Client: The target is a winged helix-turn-helix transcriptional regulator from Alphaproteobacteria. Where does my 65-residue minibinder sit on it?

Target: MVVQNYYNPKDYKLLIENNFSEIWFQFLYFEIMRSRDCVKFMHNNPNSYLILQVISWHHGLVLLSEHKNQDRKNFVKKWEASNKSKTNSDKKLTYSLVSELTSLSVETIRRHVKKLIDEGWVSYTKKQGISYKPNIGNSKKMTENLNPKEIERFIQLLSYIDKIKSRHET

Starting binder: MKLSKEEFEEFVKQGKEAKEVLKEFRKNKKMSAKADFLSQALLFYIGNFGDHPELRDKLIEILES

Co-folded model of the target and the binder:
């Protein structure tokens, strides 16, 4: 890779603005297809998926604060092995915080988290808050079925952007 | 700036796939409003394919059928 080929944010802004219809069509295609994959993954319950995404993202932030950035293989390994919220504490994930992050009511969050607990995705205690703790089957579904599809679709979008970028560099 | 045959066919394939997903979403009462928004957003950006009027017309036909 040639270091001088890095695009800065200003270059990406111009690229998107100058090729807006084509790039944004591809972005919307990515969004539509990923949304279907995610909603289907959560048995056609988009609120459950959104809430699980926030909980998973929080789990990932804790892992990142404890470990350096890693390739996917090692990250998945730590993700699957982790059952500790090293939450300090001032950042534990409460029903109110998830409500704020999702714009869903606290009552909606409580109902969906109860369902996610029953399905083996998350746990809750007053001391630790909401924690991502999937059972083995759910962990495999995430890492073997959903996430590889997410990566494939994201690569399609990135490849298209790189193609547009190449038109302007020749 | 002409699209290659392969590029044209890929856009058409993607439009057909998106239409089918949006039909699935419309059957899901929690996704129906999102499907309407995404359909309108797609049609808006497709309408701005001024450099590719044949593709534009084909994609509109697909999404409105």
């Amino acid at each position: 890779m040639v270091v001088q080929n890095y695009y800065n944010p200003k270059d990406y802004k111009l690229l998107i603005e100058n090729n807006f219809s084509e790039i944004w069509f591809q972005f919307l295609y990515f969004e539509i297809m990923r949304s279907r994959d995610c909603v289907k993954f959560m048995h056609n319950n988009p609120n459950s998926y959104l809430i699980l995404q926030v909980i998973s993202w929080h789990h990932g932030l804790v892992l990142l604060s404890e470990h350096k950035n890693q390739d996917r293989k090692n990250f998945v390994k730590k993700w699957e092995a982790s059952n500790k919220s090293k939450t300090n504490s001032d950042k534990k994930l409460t029903y109110s915080l998830v409500s704020e992050l999702t714009s869903l009511s606290v009552e909606t969050i409580r109902r969906h988290v109860k369902k996610l607990i029953d399905e083996g995705w998350v746990s809750y205690t007053k001391k630790q808050g909401i924690s991502y703790k999937p059972n083995i089957g759910n962990s495999k579904k995430m890492t073997e079925n959903l996430n590889p599809k997410e990566i494939e679709r994201f690569i399609q979008l990135l490849s298209y952007i790189d193609k547009i970028k190449s038109r302007h560099e020749t | 700036m002409k699209l290659s045959k392969e590029e044209f066919e890929e856009f058409v394939k993607q439009g057909k796939e998106a239409k089918e997903v949006l039909k699935e979403f419309r059957k899901n009462k929690k996704m129906s409003a999102k499907a309407d928004f995404l359909s309108q957003a797609l049609l808006f950006y497709i309408g701005n394919f001024g450099d590719h009027p044949e593709l534009r017309d084909k994609l509109i036909e697909i999404l409105e059928s």

Consultant: Mainly along a target helix presenting hydrophobic Phe25, Leu28 and Ile32, with polar Ser21 and Arg36 toward either end. It also reaches the target's Pro46 region and basic Lys163 and Arg167. All structures and binding effects here are computed predictions, not experimental findings.

Client: What does p.Glu17Ile do in the binder's first helix?

Consultant: The mutant ranks about level with the start. Isoleucine gives up glutamate's hydrogen bond to target Tyr29 but rests against that ring and Met33, perhaps compensating. Binder Glu24 also loses its salt bridge to target Arg36. The start remains the current lead.

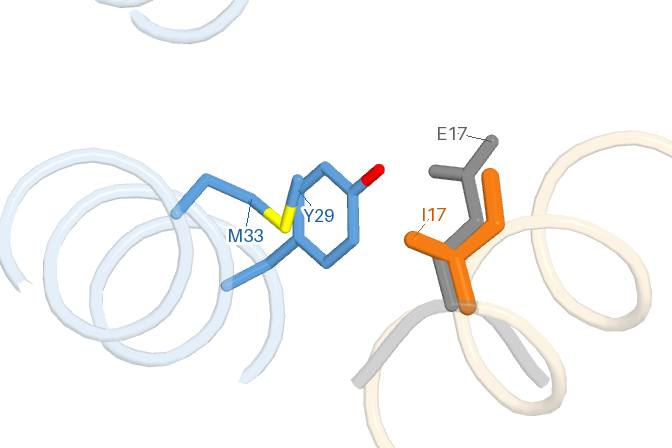
Binder p.Glu17Ile is shown with the old side chain gray, the new one orange, and target Tyr29 and Met33 blue. Dashes in these pictures mark polar contacts in a single prediction; the text follows the consensus of the predictions, so the two can differ.

Client: And p.Glu17Pro?

Consultant: That is predicted to diminish binding, and the binder cannot be placed reliably. Proline lacks the backbone amide hydrogen a helix needs, which may explain why isoleucine is tolerated here and proline is not.

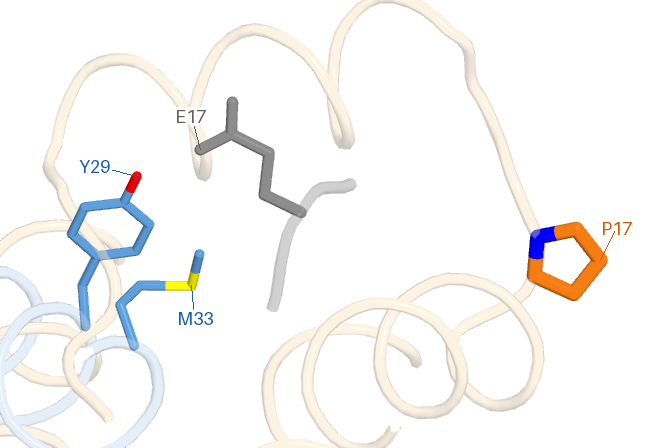
Binder p.Glu17Pro is laid onto the earlier pose beside target Tyr29 and Met33.

Client: How about p.Gly47Ser in the second helix?

Consultant: The ranking is essentially unchanged. Neither residue keeps in contact with the target, so the added hydroxyl apparently finds no partner there. Glycine stays.

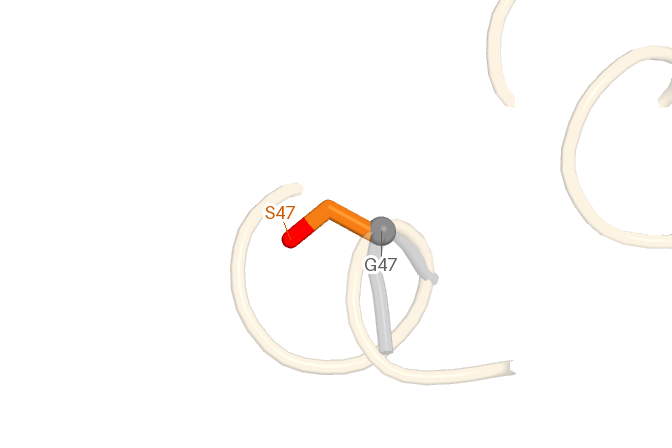
Binder p.Gly47Ser has no target residue close enough to draw.

Client: What follows from p.Ala18Thr in the first helix?

Consultant: Neither a predicted gain nor a loss. Alanine only grazes target Ile32, while the larger threonine nestles against it, but that seems too little to matter. It is not adopted.

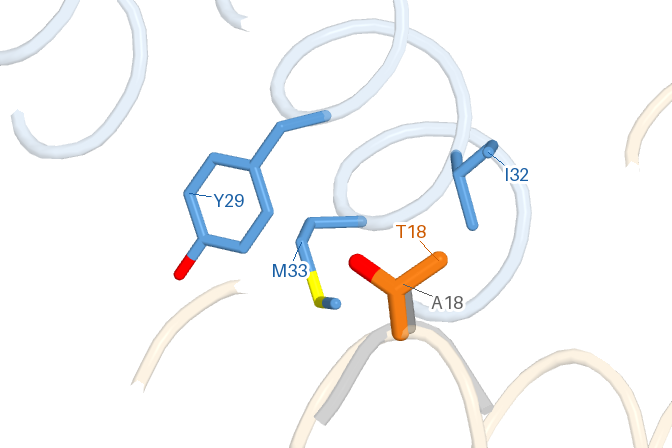
Binder p.Ala18Thr appears with target Tyr29, Ile32 and Met33.

Client: And p.Lys30Val, in the loop after that helix?

Consultant: It ranks alongside the current lead, which stands. Valine leans on target Pro46 as lysine does, while binder Asn28 loses its hydrogen bond to the backbone of target Asn44 at no evident net cost.

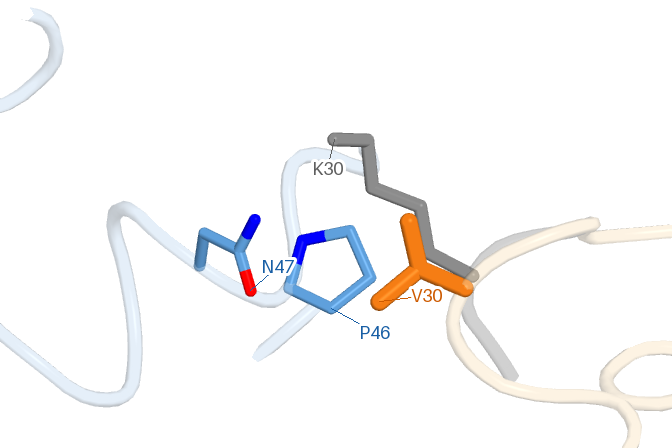
Binder p.Lys30Val is drawn beside target Pro46 and Asn47.

Client: What about p.Asn48Thr, at the end of the second helix?

Consultant: Predicted binding holds steady, so asparagine remains. Threonine preserves the backbone hydrogen bond to target Ser21 and adds one through its hydroxyl, but binder Met31 slips off target Val39. An extra hydrogen bond need not mean a net benefit.

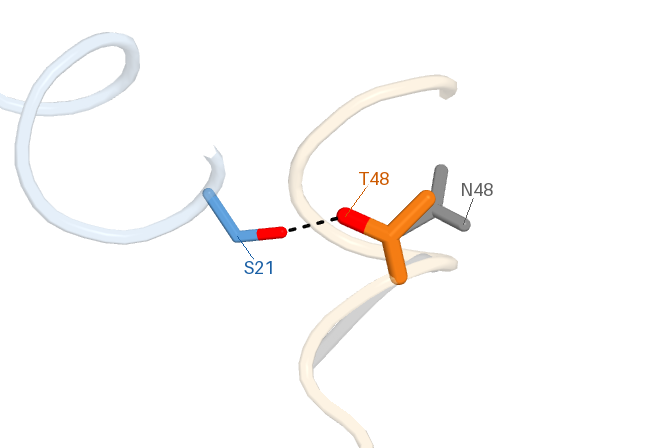
Binder p.Asn48Thr is shown with target Ser21.

Client: Does p.Glu24Asp, in the first helix, change anything?

Consultant: The rank hardly moves. Aspartate is shorter but equally negative, and it still forms the salt bridge with target Arg36. The current lead keeps glutamate.

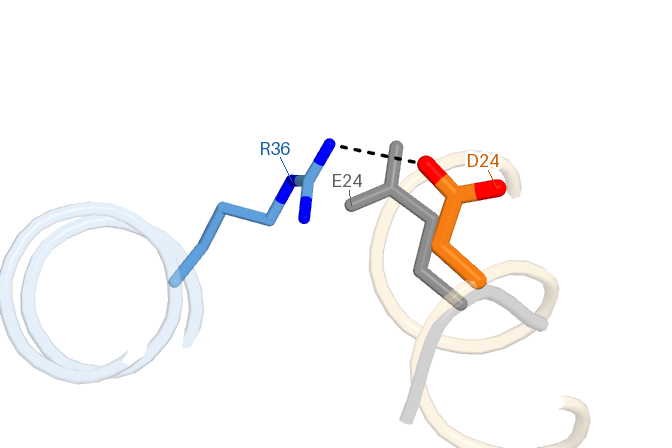
Binder p.Glu24Asp appears beside target Arg36.

Client: How does p.Glu7Asp + p.Gln14Ser + p.Glu24Lys + p.His52Leu fare?

Consultant: It ranks lower and is set aside. With no dependable pose, only the old contacts offer clues. Shortening binder Glu7 could strain its salt bridges to target Lys163 and Arg167, and shortening Gln14 could cost its hydrogen bond to target Gln26. Lysine brings like charge toward target Arg36, and leucine cannot replace histidine's hydrogen bond to target Glu22. No single substitution can be blamed.

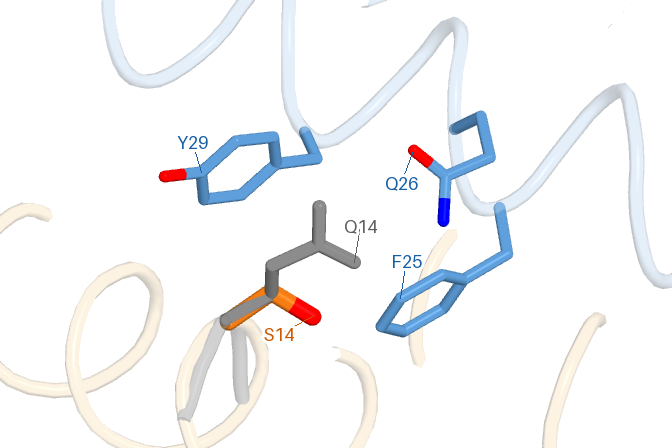
Binder p.Gln14Ser is laid onto the earlier pose with target Phe25, Gln26 and Tyr29.

Client: What of p.Arg26Ser, late in the first helix?

Consultant: Binding is expected to be much the same. Neither the long, charged arginine nor the small serine engages the target consistently. Arginine is retained.

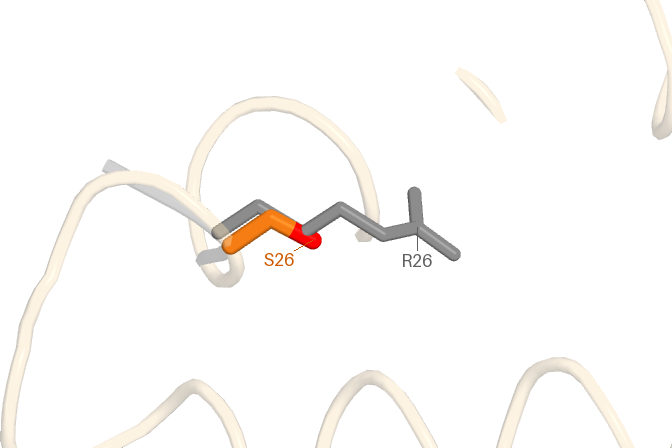
Binder p.Arg26Ser is shown without any target residue in drawing range.

Client: And p.Leu42Phe, within the second helix?

Consultant: It roughly ties with the current lead, so leucine stays. Both side chains lie against target Phe25, Leu28 and Ile32, suggesting this hydrophobic patch accommodates a ring without rewarding it. The salt bridge from binder Glu24 to target Arg36 disappears.

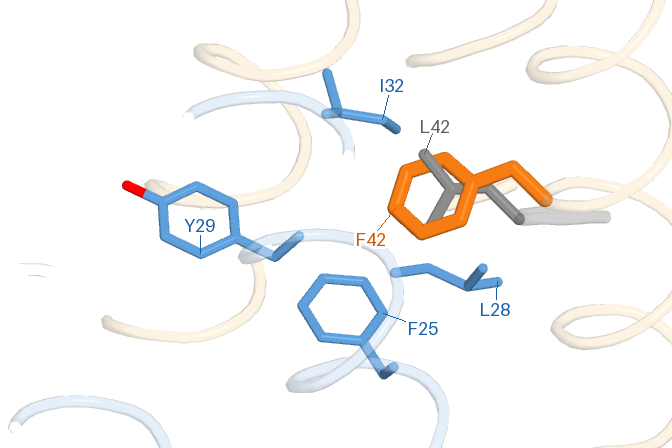
Binder p.Leu42Phe sits among target Phe25, Leu28, Tyr29 and Ile32.

Client: What happens with p.Gln14Leu + p.Met31Ile + p.Leu38Val + p.His52Arg?

Consultant: This mutant is expected to be a weaker binder and is dropped. Its placement is uncertain, so explanations are tentative. Leucine cannot reproduce glutamine's hydrogen bond to target Gln26. Isoleucine may fit target Val39 and Pro46 less well than flexible methionine, valine may fall short of target Ile32, and arginine may not meet target Glu22 as histidine does. Both combinations so far alter binder positions 14 and 52, but neither isolates them.

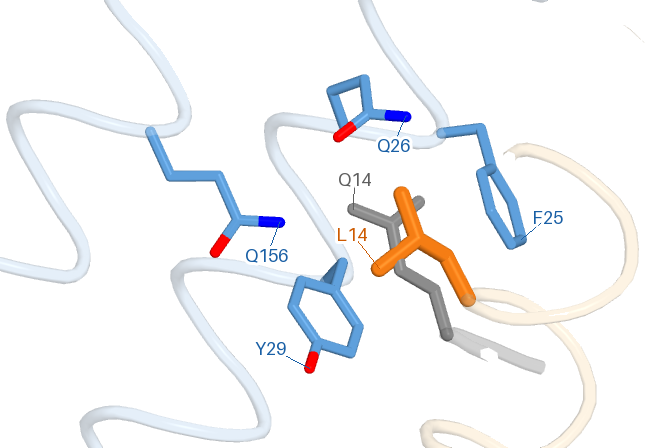
Binder p.Gln14Leu is drawn with target Phe25, Gln26, Tyr29 and Gln156.

Client: Back in the loop, what does p.Lys30Phe do?

Consultant: It makes no appreciable difference to the ranking and is not kept. The ring simply takes over lysine's contact with target Pro46, much as valine does.

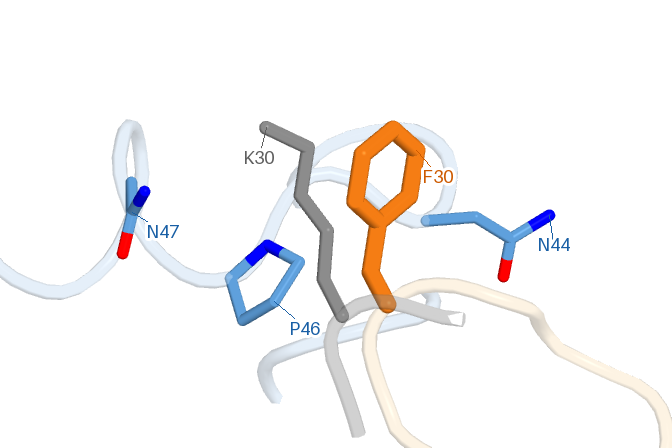
Binder p.Lys30Phe appears with target Asn44, Pro46 and Asn47.

Client: And p.Lys30Gln?

Consultant: This is predicted to boost binding, and the mutant becomes the current lead. Glutamine keeps the contact with target Pro46 and also settles against Asn47, hydrogen bonding to its backbone and side chain. An amide both donates and accepts hydrogen bonds, which probably suits this spot better than lysine, valine or phenylalanine can.

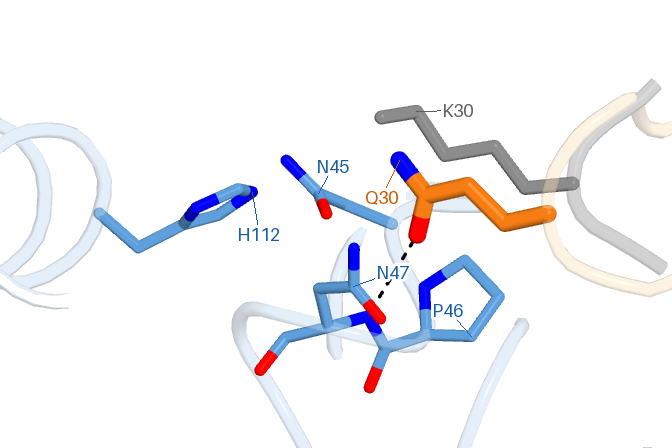
Binder p.Lys30Gln is shown with target Asn45, Pro46, Asn47 and His112.

Client: On that background, what about p.Asn48Gly?

Consultant: It ranks higher and takes over as the current lead, carrying Gln30 along. Here asparagine and glycine each merely brush target Ser21, so contacts do not explain the result. Glycine might ease the turn out of the binder's helix in a way asparagine and threonine do not.

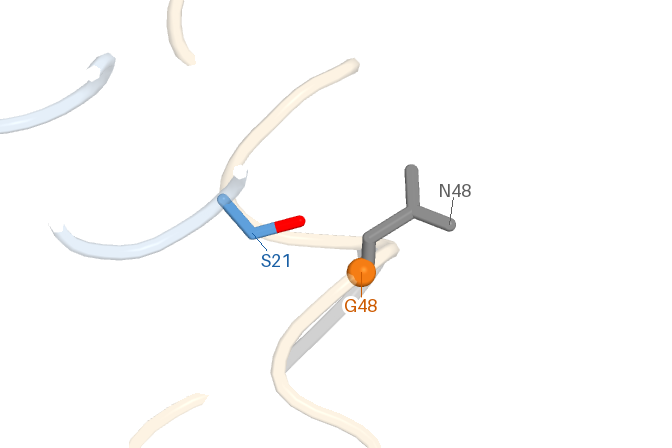
Binder p.Asn48Gly is drawn beside target Ser21.

Client: How does p.Met1Leu + p.Gln30Asp + p.Leu42Ala + p.Gly48Gln compare?

Consultant: It brings a large predicted loss, and the current lead stands. Leucine at the binder's tip loses methionine's contact with target Arg167. Aspartate only skims target Pro46, forfeiting the hydrogen bonds that glutamine makes to target Asn45 and Asn47 in the current lead. Alanine scarcely reaches target Leu28, where leucine spans Phe25, Leu28 and Ile32, and binder Leu38 also leaves target Ile32. Binder Gln48 gains a backbone hydrogen bond to target Ser21, and binder Ala18 meets target Ile32, evidently without compensating. The thinner hydrophobic center and lost loop bonds are plausible causes, though inseparable here.

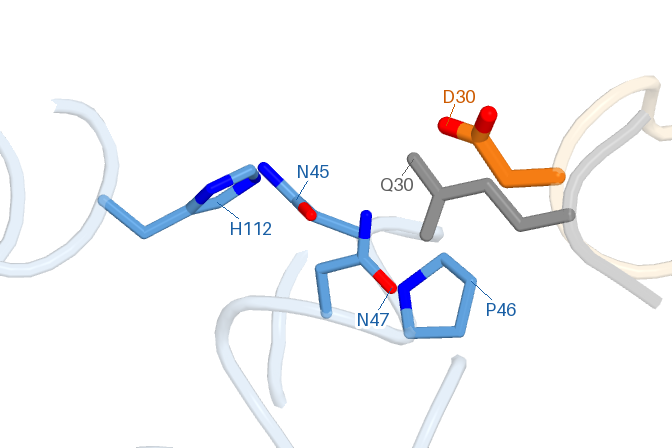
Binder p.Gln30Asp appears with target Asn45, Pro46, Asn47 and His112.

Client: What about p.Met1His + p.Glu10Met + p.Gly15Ala + p.Tyr45Ala?

Consultant: The mutant is expected to be a stronger binder and becomes the current lead. Histidine keeps the contact with target Arg167 and adds a hydrogen bond. In the first helix, methionine lies against target Tyr160, whereas glutamate has no lasting partner. Binder Ala15, like glycine, hardly meets target Phe25, but may steady that helix.

In the second helix, binder Ala45 gives up tyrosine's contacts with target Phe20 and Leu28, retains Trp24, and hydrogen bonds through its backbone to target Ser21. Binder Ala18, Met31 and Ala41 now meet target Ile32, Val39 and Leu28, respectively, so removing the bulky ring may let the binder reseat. Meanwhile, binder Gln30 and His52 lose hydrogen bonds to target Asn45 and Glu22, and binder Phe49 leaves target Phe25. Credit belongs to the combination.

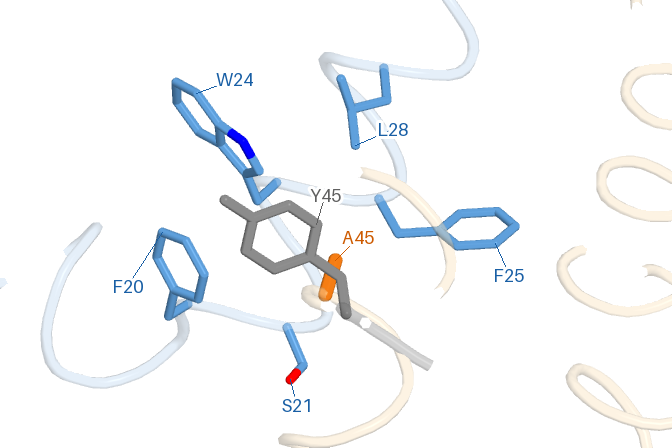
Binder p.Tyr45Ala is shown with target Phe20, Ser21, Trp24, Phe25 and Leu28.

Client: Which design is best overall?

Consultant: That one, which ranks far higher than the start and has a confidently predicted interface. It carries p.Met1His + p.Glu10Met + p.Gly15Ala + p.Lys30Gln + p.Tyr45Ala + p.Asn48Gly.

Final binder: HKLSKEEFEMFVKQAKEAKEVLKEFRKNKQMSAKADFLSQALLFAIGGFGDHPELRDKLIEILES

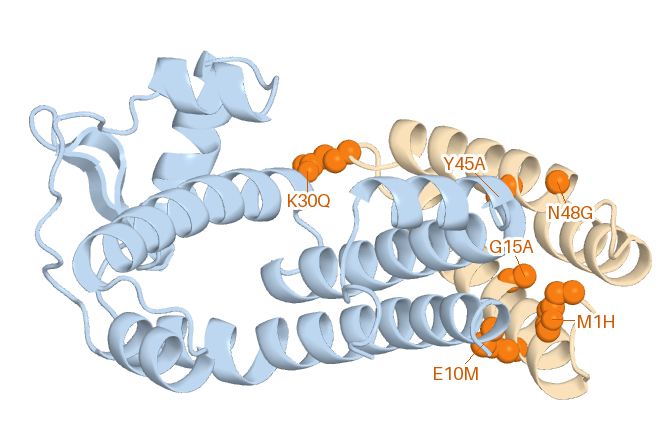
The whole complex shows the target pale blue, the binder pale orange, and side chains differing from the start as orange spheres.

Client: So what does this target want from a binder?

Consultant: The predictions favor a hydrophobic center, with binder Phe11, Val21, Leu22, Leu38, Leu42 and Ile46 covering the target's Phe25, Leu28 and Ile32 patch. Position 42 accepts leucine or phenylalanine. Around that center they favor matched polar groups, most clearly binder Gln30 against target Asn47. The best design also retains Glu7 facing target Lys163 and Arg167, and Gln14 facing target Gln26. Near target Ser21, glycine is favored at binder position 48, while binder His1, Met10, Ala15 and Ala45 are supported only as a set.

Extra hydrophobicity at binder positions 17 and 30 offers no predicted gain. The predictions argue against proline at 17 and, less certainly, against combinations that disturb Gln14 with other interface residues, or shrink Leu42 while replacing Gln30.